A nanobody against a DUF86 protein from Methanoregula

A methionine, flanked by glutamine and threonine side chains on one helix, offers a flexible hydrophobic surface on this DUF86 domain-containing protein from Methanoregula sp. Another helix adds a leucine and basic residues, and an aspartate sits in a nearby loop.

Target sequence: MSGRNTLELIHGILTEITKVSRLIEGYQYEDFYRDEQTYTMVTGCIRNLDTMARQMPTIIQVKYALLPWKELAALEEEVAHADTVTRPGVIWRICTETLPRIQPLVENLIEELEK

Starting nanobody: QVQLVESGGGSVQAGGSLRLSCAASGSISSIFLMAWFRQAPGKGREGVAVIFKGKPIYDAVKGRFTISQDNAKNTLYLQMNSLKPEDTAMYYCAATTRSSLSGGVDDAADYDYWGQGTQVTVSS

Backbone model:
Amino acid sequence: MSGRNTLELIHGILTEITKVSRLIEGYQYEDFYRDEQTYTMVTGCIRNLDTMARQMPTIIQVKYALLPWKELAALEEEVAHADTVTRPGVIWRICTETLPRIQPLVENLIEELEK
Amino acid sequence: QVQLVESGGGSVQAGGSLRLSCAASGSISSIFLMAWFRQAPGKGREGVAVIFKGKPIYDAVKGRFTISQDNAKNTLYLQMNSLKPEDTAMYYCAATTRSSLSGGVDDAADYDYWGQGTQVTVSS
């Protein structure tokens, strides 16, 4: 969604992170790997995260540098460069390591901006 | 082919609670997503809560509403707590059988099956 204001983009980022957390709740890697529908949904969320991070204005990225904007903006490239055998593992690591680390940072930023 | 029938709407004072029900019938095993949407006067249909394989995956109202389902009864629920006048709307149960979505899980355009709606009115 181009033209969204900064707060809307940040809320959108949290929304996508939350969707991923819910989609994989209770899963082990094998459950994720075998669930084509969940895999497709998660891949879409990752694409959306990449898009919204790249739409974030540079001045905001500098102001709130504790968030890893470049890491978020590189997610789709990371997935795309993985081969077919390794790609599910790359996506799983994003879901279970990267996004959970980022989530509290996004939540804190939203709280600061909504004062 | 999926049929959806909502119930449980009504009038309530602010701060009150309601539980909406949606009975699903027909080709239920083909359902990919189920959701509650609402439409306030003069507005479009807004996604409220979405459930995927028994897991709530979207919530527009910061935990005041809880989506759940009872697979034995093929029924979707929306527990609505701490109701506010701005929650006044026609509430719709929706389902899609498509796993390839053009928008987000909260986008009405991706849902092919809809109930008739049930009115929720919250007075101050």

Numbering runs sequentially along each chain rather than by an antibody scheme. All structures and effects on binding described here come from computation, not experiment. Each trial mutates the nanobody and is compared with the incumbent, the best design so far.

Trial 1. F32L/K53N changes Phe32 in CDR1, which lies against target Gln37 and Met41, and Lys53 in CDR2, which forms a salt bridge with target Asp35. The pair is expected to hurt, and the starting design stays. The variant cannot be placed reliably on the target. Asparagine lacks the charge for that bridge, but the smaller side chain at 32 could also matter.

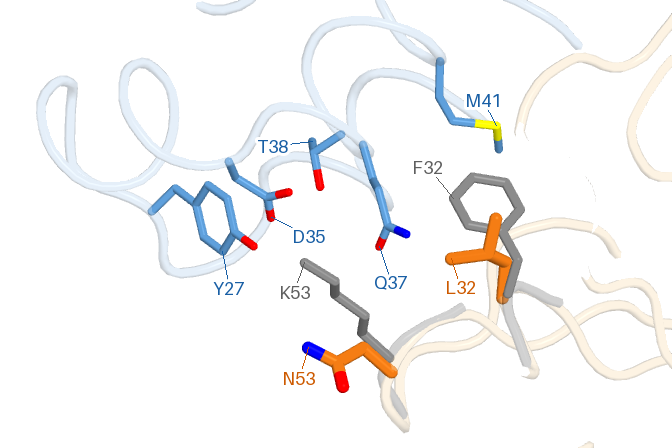
F32L/K53N laid onto the earlier design's pose near target Asp35, Gln37 and Met41, with old side chains gray, new ones orange and target residues blue. Only one of the repeated predictions is pictured each time, with dashes for its possible hydrogen bonds; a bond that most other predictions lack is treated as absent in the text.

Trial 2. F52Y/I57F enlarges two CDR2 residues: Phe52, nestled against target Leu23, Gln37 and Thr38, and Ile57, which also meets Leu23. Predicted affinity is lower, so neither is kept. No trustworthy pose emerges, though crowding around Leu23 is one possible cause.

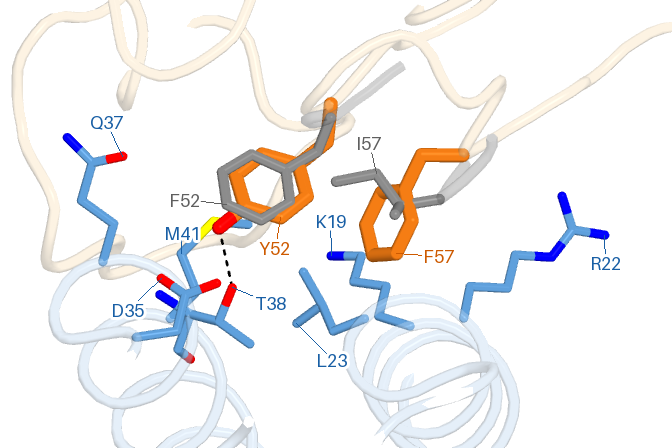
F52Y/I57F with target Leu23, Gln37 and Thr38.

Trial 3. F32L/I57D alters the Phe32 contact with target Gln37 and Met41 and the Ile57 contact with target Leu23. The result is a predicted loss, and the incumbent stands. The binding geometry is again uncertain. A carboxylate is a poor partner for leucine, but F32L may contribute too.

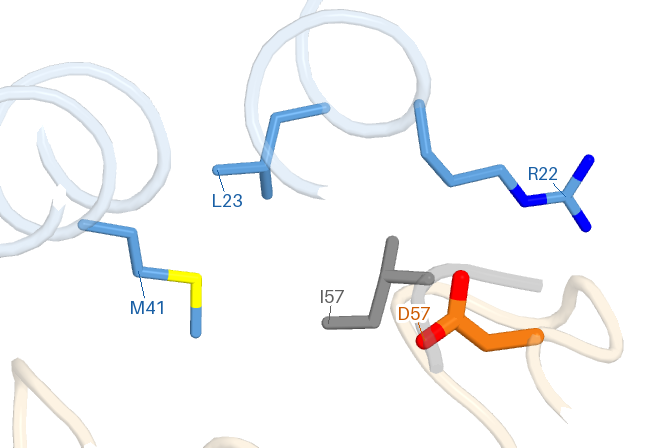
I57D beside target Arg22 and Leu23.

Trial 4. S99P replaces a CDR3 serine that only grazes target Thr40. It is predicted to stabilize the complex and becomes the incumbent. The proline ring settles against Thr40, and the backbone of binder Gly103 gains a hydrogen bond to target Lys19. Better packing or a restrained loop could explain the gain in this background.

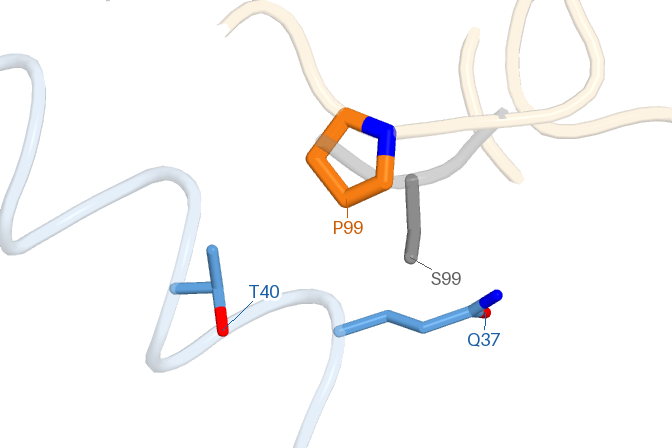
S99P with target Gln37 and Thr40.

Trial 5. L33M/L101R changes Leu33 in CDR1, which brushes target Met41, and Leu101 in CDR3, which has no consistent partner. The predicted effect is positive, and both carry forward. Arg101 makes a backbone hydrogen bond with target Arg47, and binder Ile57 reaches target Arg22. Binder Met33 makes no lasting contact, while Phe32 leaves Met41. The new contacts may outweigh that loss, but neither mutation can be credited alone.

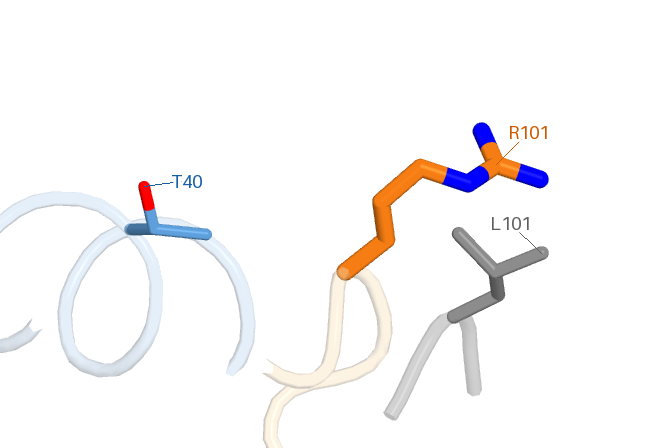
L101R near target Thr40.

Trial 6. K53H replaces the lysine that pairs with target Asp35 and now also hydrogen-bonds to target Gln37. The predicted loss is large, and lysine stays. His53 keeps a hydrogen bond to Gln37 and rests against it, but the salt bridge is gone. Binder Phe32 regains target Met41, and Ile57 shifts from target Arg22 to Lys19. Histidine is shorter and mostly neutral, so the missing charge pair is the likeliest cause.

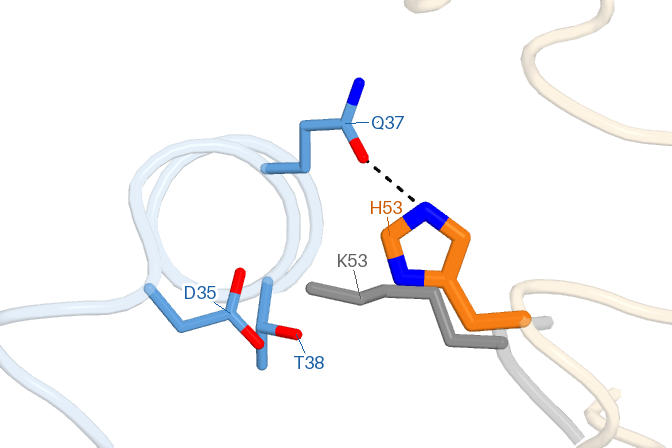
K53H with target Asp35, Gln37 and Thr38.

Trial 7. F52L/R101K changes Phe52, whose contacts now include target Met41 alongside Leu23, Gln37 and Thr38, and Arg101, with its backbone bond to target Arg47. This is expected to hurt badly and is dropped. No dependable pose is found. Leucine may fill the ring's space poorly, though the substitution at 101 cannot be excluded.

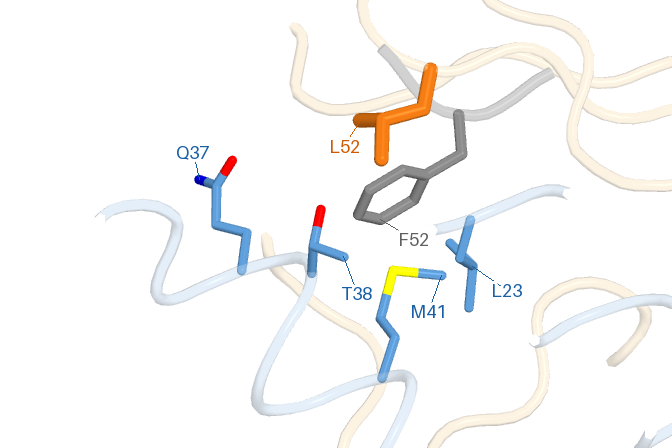
F52L among target Leu23, Gln37, Thr38 and Met41.

Trial 8. K53L/R101S removes two positive charges: Lys53, bonded to target Asp35 and Gln37, and Arg101, linked to target Arg47. Predicted affinity is much lower, leaving the incumbent in place. The pose is unresolved, but leucine can make neither of the lysine's polar bonds, which would fit the histidine result.

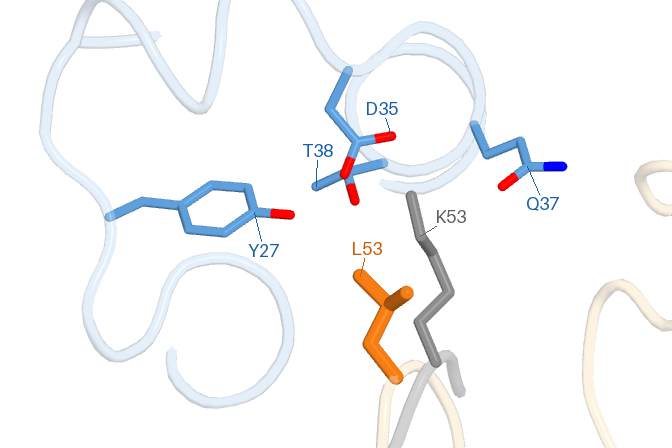
K53L laid onto the earlier design's pose, near target Asp35 and Gln37.

Trial 9. F32V/G104Q shrinks Phe32, now resting only on target Gln37, and adds a side chain at CDR3 Gly104, which skims target Lys19. The predicted gain is large, making this the incumbent. Val32 has only slight contact with Gln37, Gln104 lightly brushes target Lys19 and Asn48, and binder Arg101 now lies against target Thr40. These modest changes do not explain so large an effect or show which mutation drives it.

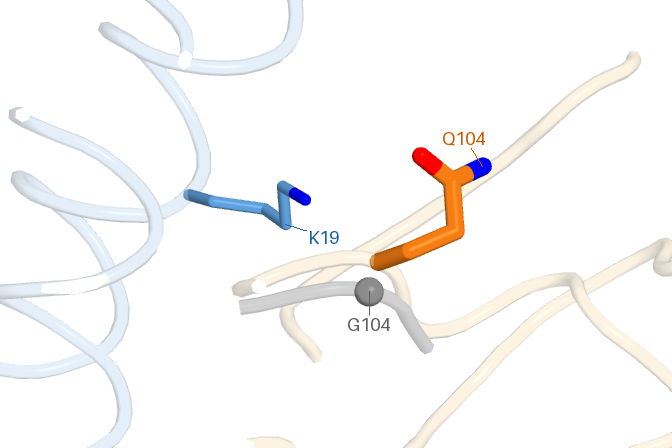
G104Q beside target Lys19.

Trial 10. K55S/P99L changes CDR2 Lys55, which hydrogen-bonds to the backbone of target Leu23 and Glu25, and Pro99, now seated on target Gln37, Thr40 and Met41. The pair is predicted to destabilize the complex strongly and is discarded. Ser55 has no steady partner, presumably being too short, and Leu99 retains only Gln37. Elsewhere, binder Lys53 loses its hydrogen bond to Gln37, Ile57 leaves target Arg22, and Ser100 leaves Met41. Either mutation could start this loosening.

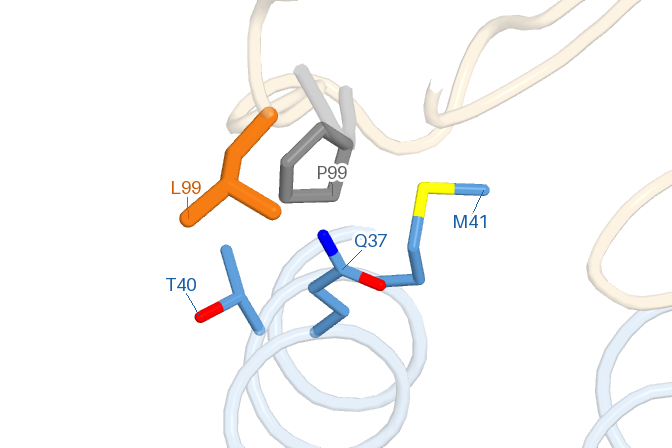
P99L with target Gln37, Thr40 and Met41.

Trial 11. F52M/K53R alters both the ring between target Leu23 and Met41 and the lysine bonded to target Asp35 and Gln37. The predicted effect is strongly negative, so the incumbent holds. Arg53 preserves both polar bonds, though not the packing against Gln37. Met52 keeps Gln37 and Met41 but loses target Leu23 and Thr38, while binder Met33 reaches Met41. The missing ring is the more plausible cause, although it is not tested alone.

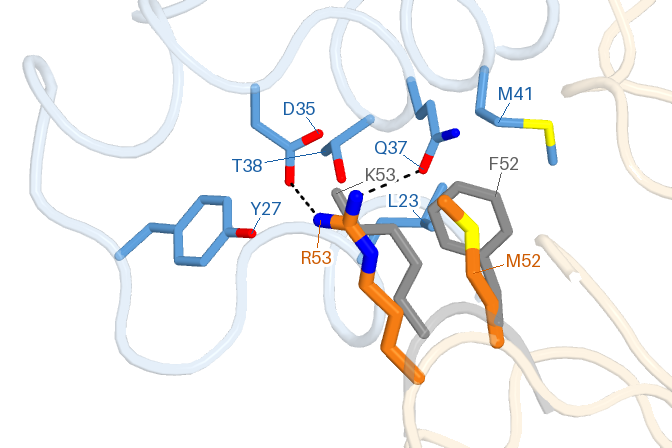
F52M/K53R with target Leu23, Asp35, Gln37, Thr38 and Met41.

Trial 12. S102L/Q104A changes CDR3 Ser102, which has a backbone hydrogen bond with target Asn48, and Gln104, in light contact with target Lys19 and Asn48. A large predicted loss rules the pair out. Those contacts survive, yet binder Ser100 comes off target Met41 and Arg101 off target Thr40. The mutations may therefore act through the loop's shape.

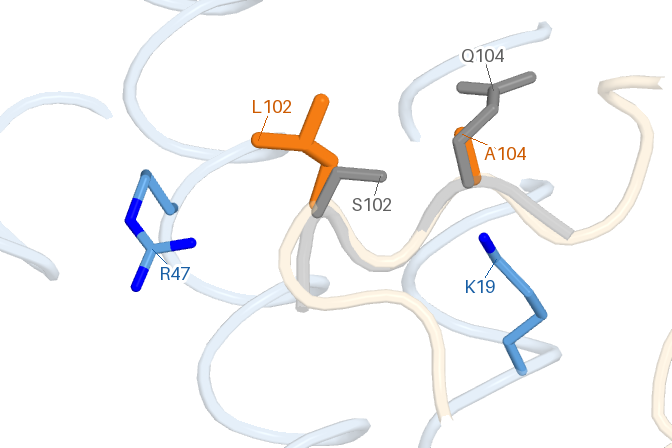
S102L/Q104A near target Lys19 and Arg47.

Trial 13. F52N/P99S puts polar side chains in place of Phe52 and Pro99, which both contact target Gln37 and Met41. Predicted affinity falls sharply, and neither is retained. Asn52 only skims target Leu23 and Met41, and Ser99 keeps just target Thr40. Binder Ser100 and Arg101 again lose their packing. A small amide seems a poor substitute for a broad nonpolar ring.

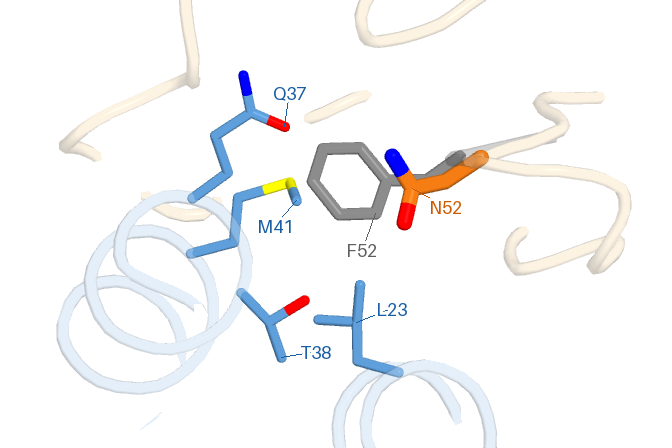
F52N among target Leu23, Gln37, Thr38 and Met41.

Trial 14. P56N/G103S changes CDR2 Pro56, at the fringe of target Arg22, and Gly103, whose backbone bonds to target Lys19. The combination is expected to hurt and is set aside. Asn56 remains peripheral. Ser103 keeps the Lys19 bond, hydrogen-bonds to the target Met41 backbone and presses on target Gly44 and Cys45, while binder Asp59 pairs with Arg22. However, binder Ser100 leaves Met41 and Arg101 leaves target Thr40, so the added side chain may displace the loop.

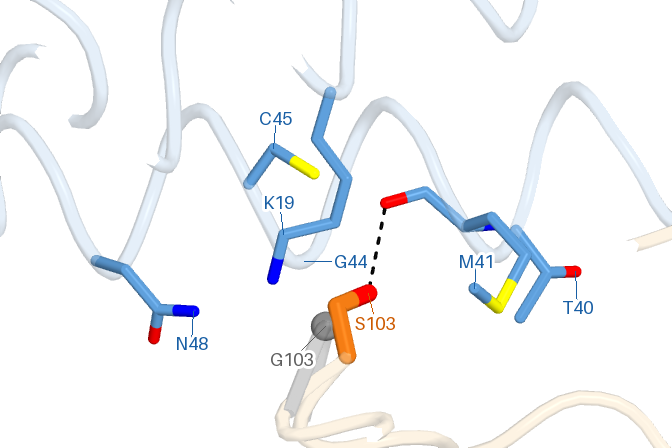
G103S with target Lys19, Met41, Gly44 and Cys45.

Trial 15. P99S alone replaces the proline lying on target Gln37, Thr40 and Met41. Predicted affinity is essentially unchanged, and the incumbent remains. Ser99 rests on Gln37 and hydrogen-bonds to its backbone, while binder Val105 picks up Met41, perhaps compensating. Proline's earlier advantage thus appears to depend on context, and F52N probably accounts for the loss in trial 13.

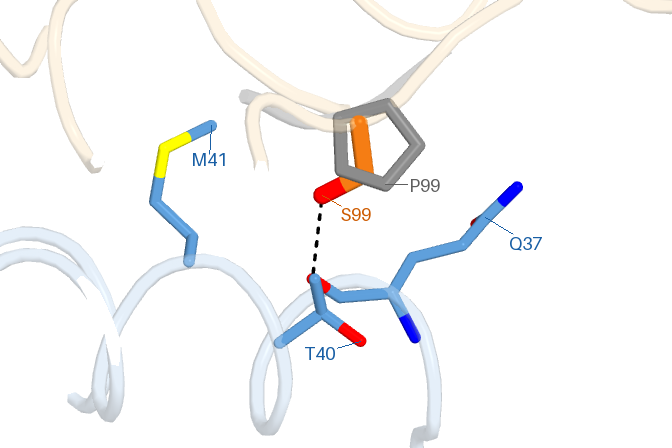
P99S with target Gln37, Thr40 and Met41.

Trial 16. F52T/G103A shortens Phe52, set among target Leu23, Gln37, Thr38 and Met41, and adds a methyl group to Gly103 beside target Lys19. The predicted loss is large, and the pair is not kept. Thr52 merely brushes Leu23 and Gln37. Ala103 keeps the Lys19 bond and meets target Gly44 and Cys45, but binder Pro99 loses target Thr40 and Met41, and Lys53 loses its hydrogen bond to Gln37. A new salt bridge from binder Lys62 to target Glu114 does not compensate. A gap at 52 and crowding at 103 could both contribute.

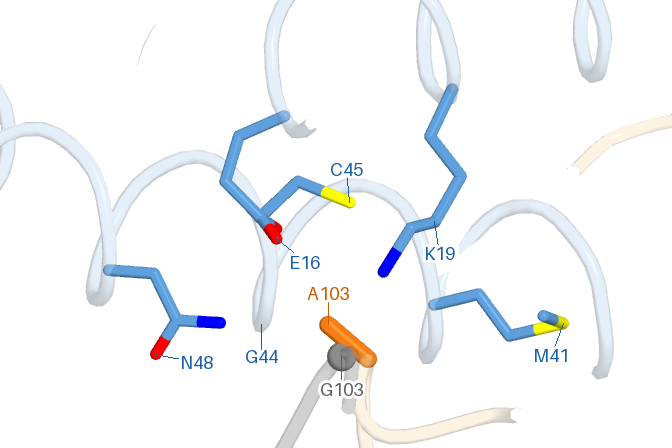
G103A with target Lys19, Met41, Gly44 and Cys45.

The best design is that of trial 9, carrying F32V/L33M/S99P/L101R/G104Q. Its interface is confidently modelled, and its predicted affinity is far above the starting design's.

Final nanobody: QVQLVESGGGSVQAGGSLRLSCAASGSISSIVMMAWFRQAPGKGREGVAVIFKGKPIYDAVKGRFTISQDNAKNTLYLQMNSLKPEDTAMYYCAATTRPSRSGQVDDAADYDYWGQGTQVTVSS

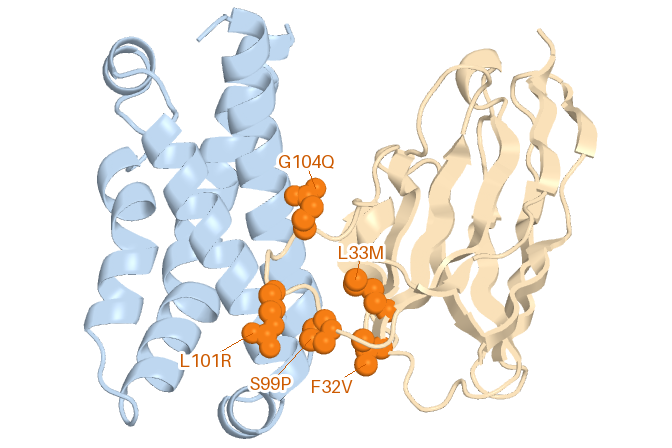
The final complex, with the target pale blue, the binder pale orange and side chains that differ from the start as orange spheres.

The predictions favor a binder anchored by CDR2. Position 52 appears to need phenylalanine to span target Leu23, Gln37, Thr38 and Met41. Every replacement is part of a predicted loss, though always with a second mutation. Position 53 wants a long, positive side chain for target Asp35, the clearest single-mutation lesson. Binder Lys55 supplies the reach to the target backbone at Leu23 and Glu25, Ile57 covers target Arg22 and Leu23, and Tyr58 rests on target Thr15.

In CDR3, the predictions favor keeping binder residues 99 to 101 against target Thr40 and Met41, with backbone bonds from Ser102 to target Asn48 and from Gly103 to target Lys19. Proline or serine serves at 99 in the final background. Arg101 and Gln104 are worth keeping, although each arrives with a CDR1 mutation, and position 32 needs no aromatic ring. Avoid shrinking 52 or neutralizing 53, and be wary of bulk at 102 or any side chain at 103, where variants lose packing elsewhere in the loop.